Substitution rounds on an antibody Fv against a bacterial SIS domain protein

The target is a SIS domain-containing protein from Candidatus Coproplasma, and the chain shown may be only one domain of it. The binder is an antibody Fv, with a heavy chain (HC) and a light chain (LC). Nothing here was measured: a structure prediction model supplied the poses, and its confidence in the interface was used to infer what each substitution did.

Target sequence: MENKSKAESYIGFCLRARKITLGTGAVDCLKRGVCLIIVCSTGSQNCFSLAQKFARRHSCPLMVCHCGLGRAVNKPGCKIAAVTDFQLAKAIVGAADENFELYAGGIN

Starting Fv, HC and LC: VH: QVQLVQSGAEVKKPGASVKVSCKASGYNFGDSPISWVRQAPGQGIEWMGWIFPETGKANYAQKVQGRVTMTTDRSTSTAYMDLRSLRSDDTAVYYCARGHRVTASDDEDRPGKLVWGQGTTVTVSS VL: DVVMTQSPLSLPVTLGQPASISCRSSQSIVYGDEYNFLNWFQQRPGQSPRRLIYKASNRESGVPDRFSGSGSGTDFTLKISRVEAEDVGFYYCMQNYQSPKTFGGGTKVEIK

Structure prediction before any mutation:
């Protein structure tokens, strides 16, 4: 990959602003303020099921990252992340493309 | 410059298999997924699935799950869609398509351009 | 699955006159009151589809400005301000808000 996607760039902003939580355990502990769940497509079926559960719990969108979430967040092996800022989450969702696809935009 | 060139038309009998190829040029083949769609005569467009060349991961529509395999060959920049156990209702034009990435280096808020192959007609007749 | 319903199914038009195609989704496909994940495709006779409009109202590069999209939530419209002979063909809406992606059934535009 020669250039980062627009979504990857916004994820970088989330890291610098401390508005993103990484890993299933840490995300599972979040009680409020979750605005977007991102799951890596290289994760297991169990990982995907957990991401869907987290998105439903927080009534937020779920996105699938096909191009390696661990690289985007600079944490090898990371399969799930939670964005905890609405404007940054909105920017990421607005930048959805084939490499960062919107799987579920939210509940009714 | 981005082009997707598909293999030629196929006529098959029920129960056979077909493998459609899609050769990509003008971009880094590993950077974007290849989607496959089909359009039966007189009907709408149906999404079949997609594959990421970088990881080899594929995602299939439930209607064709179990009968379709999508693969890539990075050395030839070619994607393949293999549909097995053909039925008459698989008669359609099959398209590959590629969405272009929106890169962070572009300060403009412009979307990537969607590119389609020319289509491959598959006719399944008894 | 999100069901996309188009009307009319057939649209005979006179050259130079406006045309309007409607698309309704079975559930809301807007995010953040701003991003409507609705696309419009054109398929000319004998050609592959091409995208005209993305995110409900944004024109794809190279698409003439006589094409415009509008709507939000569940109700969307594609308008052609002055129909030209090259606009004959099928038009499809498609949502990419909720997996799986789904298309409308199509609208055939033809010159009467």
């Amino acid at each position: 990959m020669e250039n980062k996607s627009k979504a990857e760039s916004y994820i970088g902003f989330c890291l610098r602003a401390r508005k993103i939580t990484l890993g299933t355990g840490a995300v599972d502990c979040l009680k409020r303020g979750v605005c977007l769940i991102i799951v890596c497509s290289t994760g297991s079926q169990n990982c995907f099921s957990l991401a869907q559960k987290f998105a439903r719990r927080h009534s937020c969108p779920l996105m699938v990252c096909h191009c390696g979430l661990g690289r985007a967040v600079n944490k090898p092996g990371c399969k799930i992340a939670a964005v905890t800022d609405f404007q940054l989450a909105k920017a990421i969702v607005g930048a959805a493309d084939e490499n960062f696809e919107l799987y579920a935009g939210g509940i009714n | 410059q981005v082009q997707l060139v598909q293999s030629g038309a196929e006529v098959k009998k029920p129960g056979a298999s077909v493998k459609v190829s899609c050769k990509a040029s003008g971009y880094n083949f590993g950077d974007s997924p290849i989607s496959w769609v089909r359009q039966a005569p007189g009907q709408g467009i149906e999404w079949m699935g997609w594959i990421f060349p970088e990881t080899g991961k594929a995602n299939y529509a439930q209607k064709v799950q179990g009968r379709v395999t999508m693969t890539t060959d990075r050395s030839t920049s070619t994607a393949y869609m293999d549909l097995r156990s053909l039925r008459s209702d698989d008669t359609a034009v099959y398209y590959c398509a590629r969405g272009h990435r929106v890169t962070a280096s572009d300060d403009e808020d412009r979307p990537g351009k969607l590119v389609w192959g020319q289509g491959t007609t598959v006719t399944v007749s008894s | 699955d999100v069901v996309m319903t188009q009307s009319p199914l057939s649209l005979p038009v006179t050259l130079g006159q406006p045309a309007s195609i409607s698309c309704r989704s079975s559930q809301s496909i807007v995010y953040g009151d701003e991003y409507n994940f609705l696309n419009w495709f054109q398929q000319r006779p004998g050609q592959s589809p091409r995208r005209l409009i993305y995110k409900a109202s944004n024109r794809e590069s190279g698409v003439p400005d006589r094409f415009s999209g509008s709507g939000s939530g569940t109700d969307f419209t594609l308008k052609i301000s002055r129909v030209e002979a090259e606009d004959v063909g099928f038009y499809y809406c498609m949502q990419n808000y909720q997996s799986p992606k789904t298309f409308g059934g199509g609208t055939k535009v033809e010159i009467k």

Numbering is sequential along each chain. The site combines an N-terminal stretch around target Lys6, loop residues Ser41 to Ser44 with nearby Phe48 and His66, a helix carrying Lys90 and Val93, and the segment from Asp97 to Asn108. It mixes charges of both signs (Lys6 and Lys90, Glu98 and Glu101) with greasy patches such as Val93 and Leu102. Each round tested substitutions on the best design so far, the template.

1. Round 1 paired HC p.Gly99Tyr (CDR-H3) with LC p.Ser99Glu (CDR-L3). HC Gly99 only grazed target Glu98, while LC Ser99 lay against target Tyr103 and paired with it backbone to backbone. If tested, the double variant was predicted to come out far behind the template, which stayed as it was. HC Tyr99 gained a hydrogen bond to target Glu101, but LC Glu99 kept only the packing against Tyr103, and the pose shifted. A likely factor is the new negative charge, placed in a region where the target is already acidic.

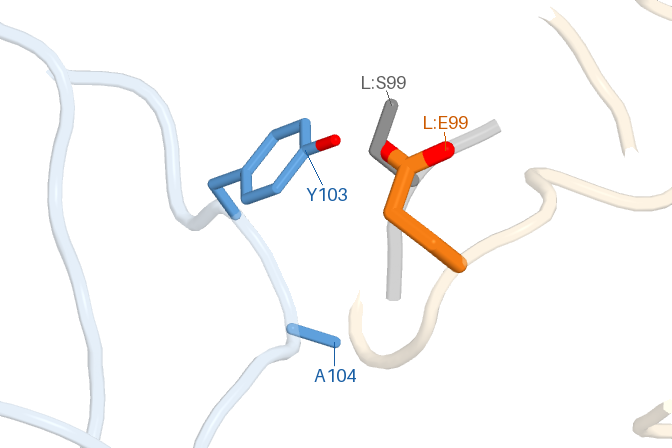
Close-up of LC p.Ser99Glu, with the old side chain gray, the new one orange and target residues Tyr103 and Ala104 blue. Only one of the repeated predictions is pictured each time, with dashes for its possible hydrogen bonds; the text counts only contacts that most of the models share.

2. Round 2 combined HC p.Val102Glu (CDR-H3) with LC p.Gly32Ala (CDR-L1). HC Val102 rested on target Lys6, and the backbone of LC Gly32 hydrogen-bonded to target Lys90. With this pair in place, the template was predicted to be outperformed as a binder of the target, so the variant became the new template. HC Glu102 had no steady contact. LC Ala32 traded the hydrogen bond for packing against Lys90, and LC Lys55 gained a hydrogen bond to the backbone of target Ala96. These contacts don't show which substitution helped.

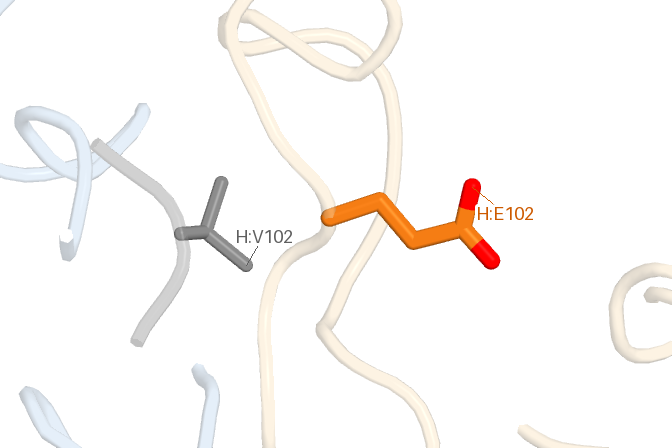
Close-up of HC p.Val102Glu, the old binder laid onto the new pose, with no target residue close enough to be drawn.

3. Round 3 tried HC p.Gly112Asn (CDR-H3) and LC p.Lys101Asn (CDR-L3). HC Gly112 just brushed target Glu98; LC Lys101 formed a salt bridge with target Glu101. The variant's predicted binding fell far short of the template's, and the template was kept. Neither asparagine held a steady contact, the pose shifted, and LC Lys55 lost its bond to Ala96. Losing the positive charge opposite Glu101 is the plausible cause, though the HC change can't be excluded.

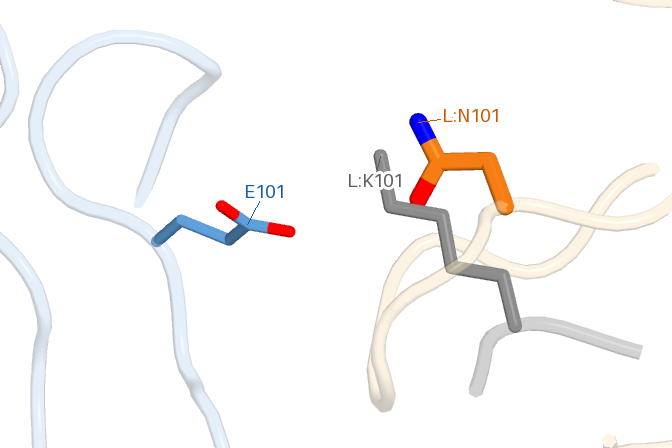
Close-up of LC p.Lys101Asn beside target residue Glu101.

4. Round 4 joined HC p.Thr55Ser (CDR-H2) to LC p.Tyr97Phe (CDR-L3). HC Thr55 sat against target Thr42. LC Tyr97 covered target Leu102 and Gly105, paired with Gly105 through its backbone, and used its side chain to hydrogen-bond to Asn108 and the Gly105 backbone. If tested, the variant was predicted to come out level with the template, which was retained. HC Ser55 kept the Thr42 contact; LC Phe97 kept the packing and backbone pairing but lost the side-chain hydrogen bonds. The aromatic ring probably matters more here than the hydroxyl.

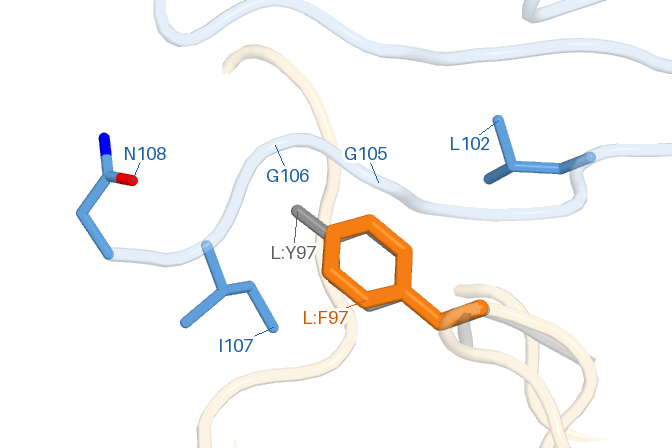
Close-up of LC p.Tyr97Phe with target residues Leu102, Gly105, Gly106, Ile107 and Asn108.

5. Round 5 put HC p.Thr55Tyr (CDR-H2) together with LC p.Phe37His (CDR-L1). HC Thr55 again lay against target Thr42, and LC Phe37 filled a greasy patch formed by target Val93, Ala96 and Leu102. Had this pair gone ahead, the template was predicted to remain by far the better binder, so it stayed. The model could not place the variant reliably, so no new contacts can be read. Bulk at HC 55, or a more polar ring at LC 37, could each be to blame.

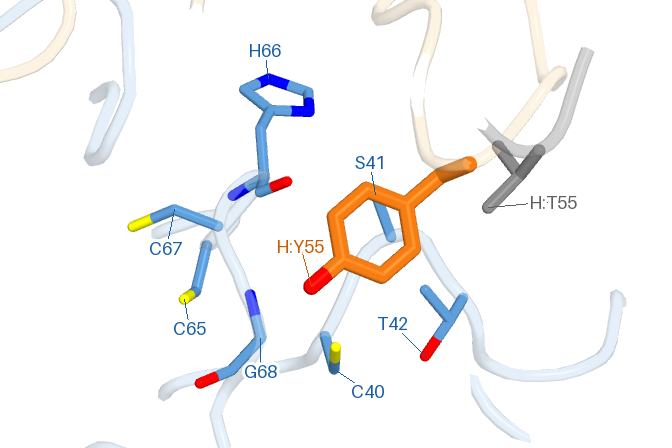
Close-up of HC p.Thr55Tyr laid onto the earlier design's pose, with target residues including Ser41, Thr42 and His66.

6. Round 6 changed two HC positions, p.Tyr27Arg (CDR-H1) and p.Leu114Tyr (CDR-H3). Tyr27 had no steady target contact, while Leu114 sat against target Glu98. The variant's predicted binding paralleled the template's, and the template was kept. Arg27 still touched nothing steadily and Tyr114 still covered Glu98, which fits the lack of change.

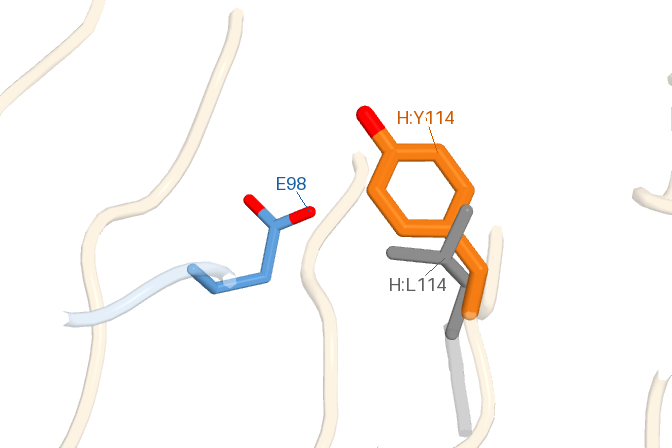
Close-up of HC p.Leu114Tyr beside target residue Glu98.

7. Round 7 altered CDR-H2 twice, with HC p.Phe52Asn and p.Lys57Met. Phe52 lay against target His66, and Lys57 against target Ser41. If tested, this variant was predicted to come out ahead of the template, and it became the new one. Asn52 hydrogen-bonded to Ser41 and to the His66 backbone; Met57 covered Ser41, Gln45 and Phe48. HC Trp50 also reached Ser41 and Val64. Polar Asn beside Ser41 and greasy Met beside Phe48 both look well matched, but the round doesn't separate them.

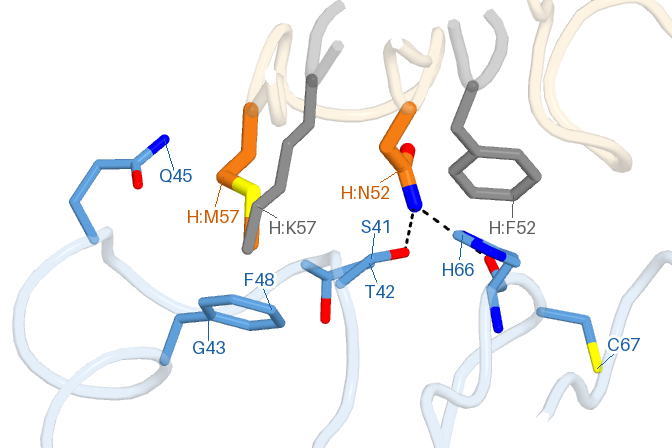
Close-up of HC p.Phe52Asn and p.Lys57Met with target residues including Ser41, Gln45, Phe48 and His66.

8. Round 8 tested HC p.Asn59Trp (CDR-H2) with LC p.Asn96Val (CDR-L3). HC Asn59 skimmed target Phe48 and Tyr103, and LC Asn96 skimmed Leu102. Were this pair adopted, the template was predicted to be the better binder, so it was carried on. HC Trp59 made only a glancing contact with Phe48 and LC Val96 was no closer to Leu102, while HC Asn52 lost its bond to the His66 backbone. The large Trp may have disturbed its neighbors without earning contacts of its own.

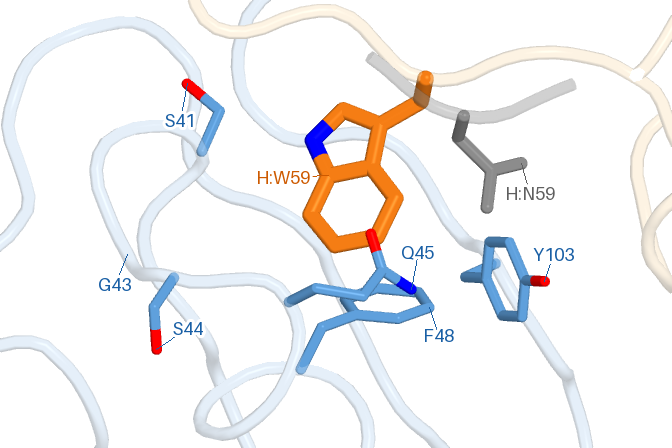
Close-up of HC p.Asn59Trp with target residues including Ser41, Gln45, Phe48 and Tyr103.

9. Round 9 brought LC p.Tyr97Phe back, now with HC p.Pro33Thr (CDR-H1). HC Pro33 rested on target His66; LC Tyr97 covered Leu102 and Gly105 and hydrogen-bonded to the Gly105 backbone. The variant's predicted binding was on a par with the template's, which stayed in place. HC Thr33 added a hydrogen bond to His66, but HC Asn52 lost its bond to that residue's backbone. LC Phe97 again kept its packing and backbone pairing. Gains and losses around His66 may have roughly cancelled.

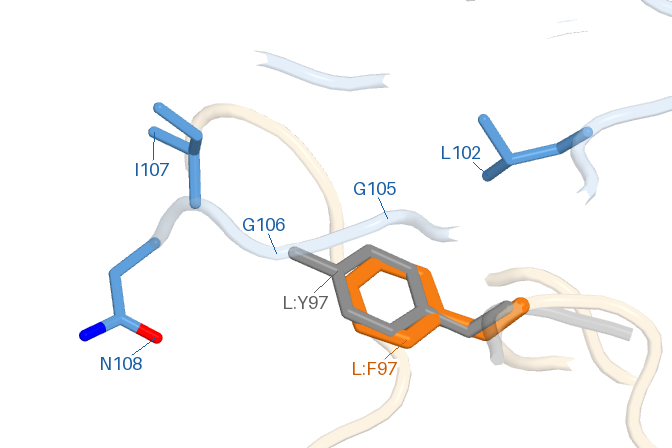
Close-up of LC p.Tyr97Phe with target residues Leu102, Gly105, Gly106, Ile107 and Asn108.

10. Round 10 joined HC p.Thr55Ser (CDR-H2) to LC p.Ser99His (CDR-L3). HC Thr55 sat against target Thr42; LC Ser99 paired with Tyr103 through its backbone and lay against it. If tested, the variant was predicted to come out ahead of the template, and it replaced it. HC Ser55 gained a hydrogen bond to the Ser41 backbone, and LC His99 added a side-chain hydrogen bond to Tyr103. Since Thr55Ser had been part of a level result in round 4, His99 is the likelier contributor, though the template had changed since then.

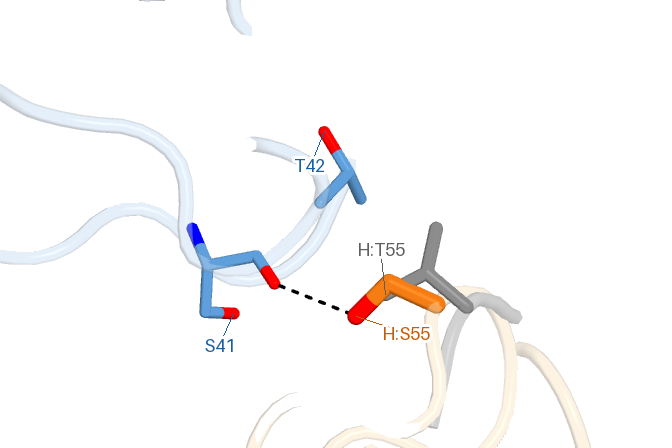
Close-up of HC p.Thr55Ser with target residues Ser41 and Thr42.

11. Round 11 changed two CDR-H3 residues, HC p.Asp109Lys and p.Pro111Asn. Asp109 formed a salt bridge with target Lys6; Pro111 lay against Asp97 and paired with Glu98 backbone to backbone. With both in place, the template was predicted to be matched, not beaten, and it was kept. Lys109 had no steady contact and Asn111 only skimmed Ala96 to Glu98. HC Arg101 gained a salt bridge with target Glu2, which may have offset the lost one.

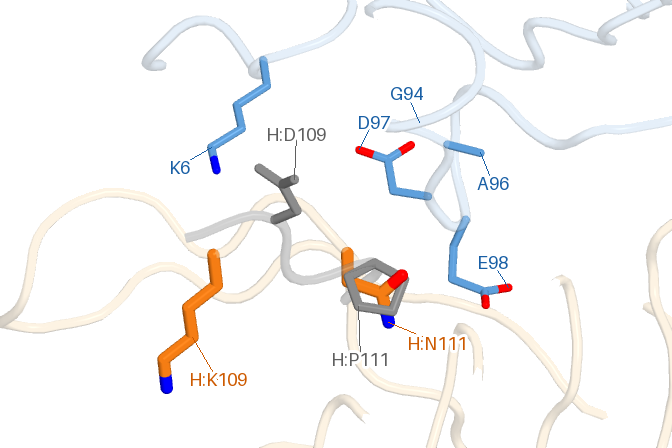
Close-up of HC p.Asp109Lys and p.Pro111Asn with target residues including Lys6, Asp97 and Glu98.

12. Round 12 tried HC p.Pro111Lys (CDR-H3) with LC p.Asn96Arg (CDR-L3). HC Pro111 had the Asp97 and Glu98 contacts just described, and LC Asn96 merely skimmed Leu102. The variant's predicted binding was about equal to the template's, so the template remained. HC Lys111 lost steady contact, whereas LC Arg96 formed salt bridges with Glu98 and Glu101. Those opposite charges may have compensated for what Pro111 gave up.

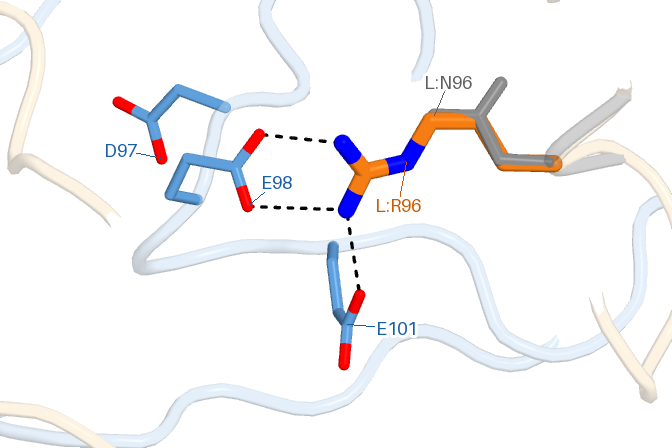
Close-up of LC p.Asn96Arg with target residues Asp97, Glu98 and Glu101.

13. Round 13 replaced two LC tyrosines, p.Tyr31Arg (CDR-L1) and p.Tyr97Ser (CDR-L3). Tyr31 lay across target Pro61, Lys90 and Val93; Tyr97 covered Leu102 and Gly105, with hydrogen bonds to Asn108 and the Gly105 backbone. If tested, the variant was predicted to come out far behind the template, which was kept. The pose shifted, Arg31 moved to Leu102, and Ser97 scarcely reached that residue. Losing two aromatic surfaces at once is a reasonable explanation, but their shares can't be split.

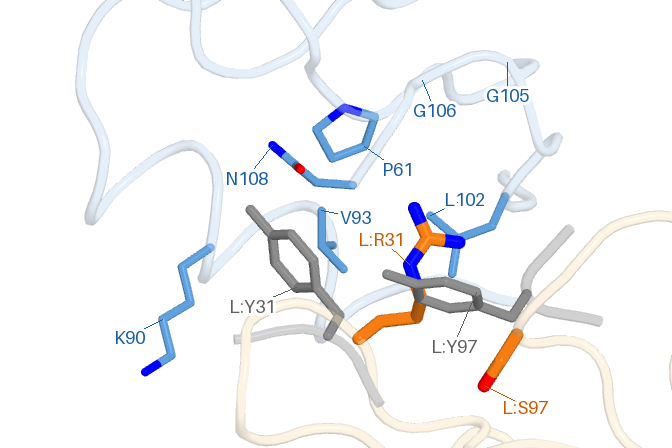
Close-up of LC p.Tyr31Arg and p.Tyr97Ser with target residues including Pro61, Lys90, Val93, Leu102 and Gly105.

14. Round 14 paired HC p.Thr103His (CDR-H3) with LC p.Gln98Val (CDR-L3). HC Thr103 grazed target Asn3, and LC Gln98 sat against Ala104 and hydrogen-bonded to the Gly105 backbone. Had it gone ahead, the template was predicted to be matched as a binder, so it was not replaced. HC His103 touched nothing steadily, and LC Val98 only skimmed Tyr103 and Ala104. HC Arg98 gained a salt bridge with Glu2, which may have made up for the lost polar contact.

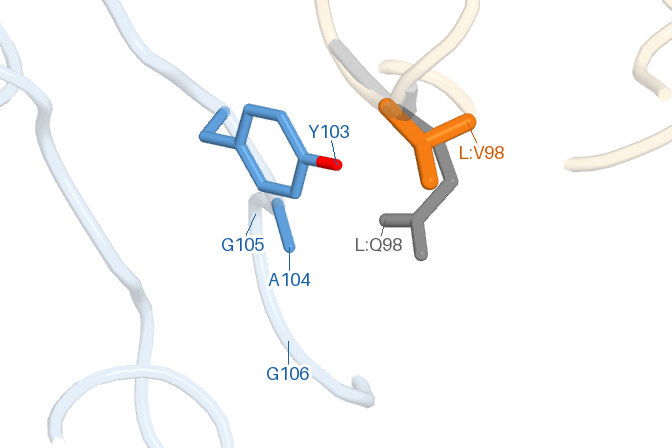
Close-up of LC p.Gln98Val with target residues Tyr103, Ala104, Gly105 and Gly106.

15. Round 15 combined LC p.Tyr31Ser (CDR-L1) with LC p.Lys101Gly (CDR-L3). Tyr31 lay across target Pro61, Lys90 and Val93; Lys101 formed its salt bridge with Glu101. The variant's predicted binding fell far below the template's, and the template stayed. The model placed the binder differently: Ser31 now grazed Ser49 and Gln52, and Gly101 had no steady contact. An aromatic surface and a positive charge went together, so either loss could be responsible.

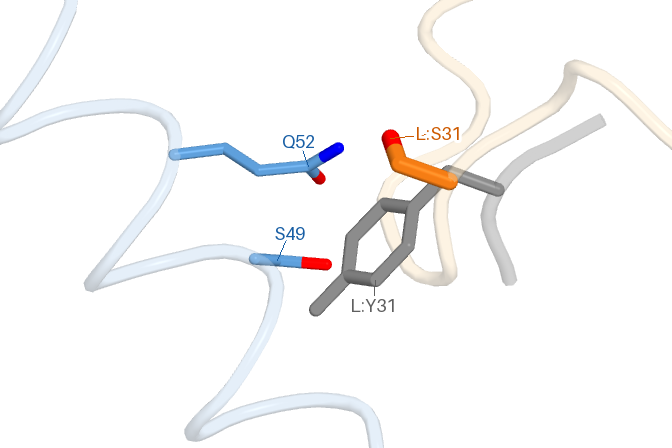
Close-up of LC p.Tyr31Ser, the old binder laid onto the new pose, with target residues Ser49 and Gln52.

16. Round 16 tested HC p.Met57Phe (CDR-H2) with LC p.His99Gln (CDR-L3). HC Met57 covered target Ser41 and Phe48; LC His99 lay against Tyr103, bonding to it through both backbone and side chain. If tested, the variant was predicted to come out level with the template, which was left unchanged. HC Phe57 covered Ser41, Gln45 and Phe48. LC Gln99 kept the backbone pairing and reached Glu101 and the Leu102 backbone. Both replacements preserved the general character of their contacts, greasy at HC 57 and polar at LC 99.

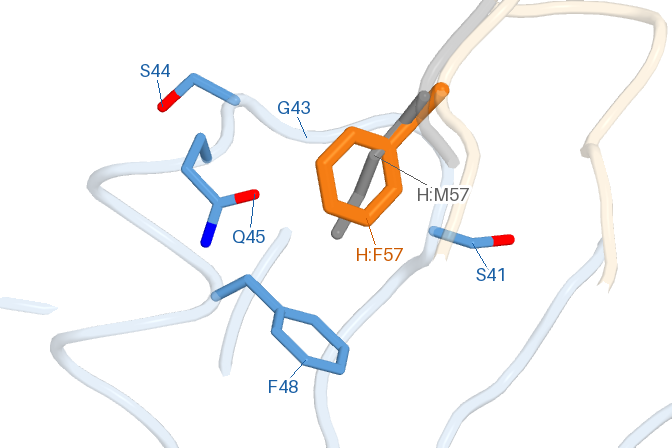
Close-up of HC p.Met57Phe with target residues including Ser41, Gln45 and Phe48.

The best design overall was therefore the one from round 10, predicted to be far better than the start. It carries HC Asn52, Ser55, Met57 and Glu102, and LC Ala32 and His99.

Final Fv, HC and LC: VH: QVQLVQSGAEVKKPGASVKVSCKASGYNFGDSPISWVRQAPGQGIEWMGWINPESGMANYAQKVQGRVTMTTDRSTSTAYMDLRSLRSDDTAVYYCARGHRETASDDEDRPGKLVWGQGTTVTVSS VL: DVVMTQSPLSLPVTLGQPASISCRSSQSIVYADEYNFLNWFQQRPGQSPRRLIYKASNRESGVPDRFSGSGSGTDFTLKISRVEAEDVGFYYCMQNYQHPKTFGGGTKVEIK

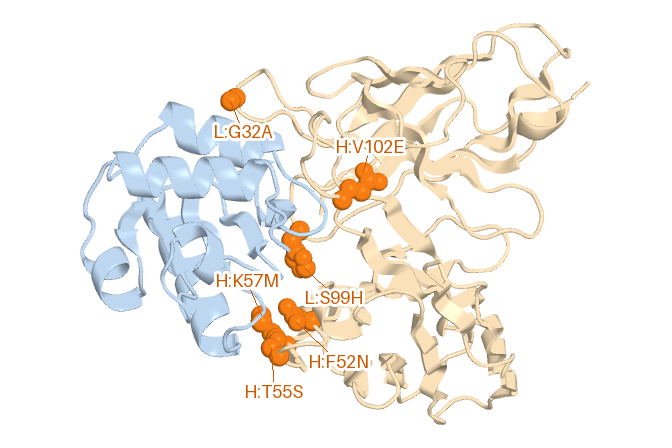
The whole final complex, target pale blue and binder pale orange, with the side chains that differ from the start as orange spheres.

What does this target want from a binder? The predictions favor a light chain that keeps its aromatic and charged anchors. LC 97 should carry an aromatic ring: Phe was tolerated twice, while Ser appeared in a large loss. LC 31 is best left as Tyr, and LC 37 as Phe against Val93 and Leu102, although every test there was coupled to another change. LC 101 should stay basic to face Glu101, since both rounds that removed Lys fared far worse, again with partners. At LC 99, His or Gln suits Tyr103 and its surroundings; Glu is best avoided.

On the heavy chain, CDR-H2 favors polar Asn at 52, a small Ser or Thr at 55, and a greasy Met or Phe at 57. Large aromatics at 55 and 59 look risky, though neither was tested alone. HC 27, 33, 109, 111 and 114 and LC 98 appeared more forgiving, with the caution that paired changes can hide a loss behind a gain.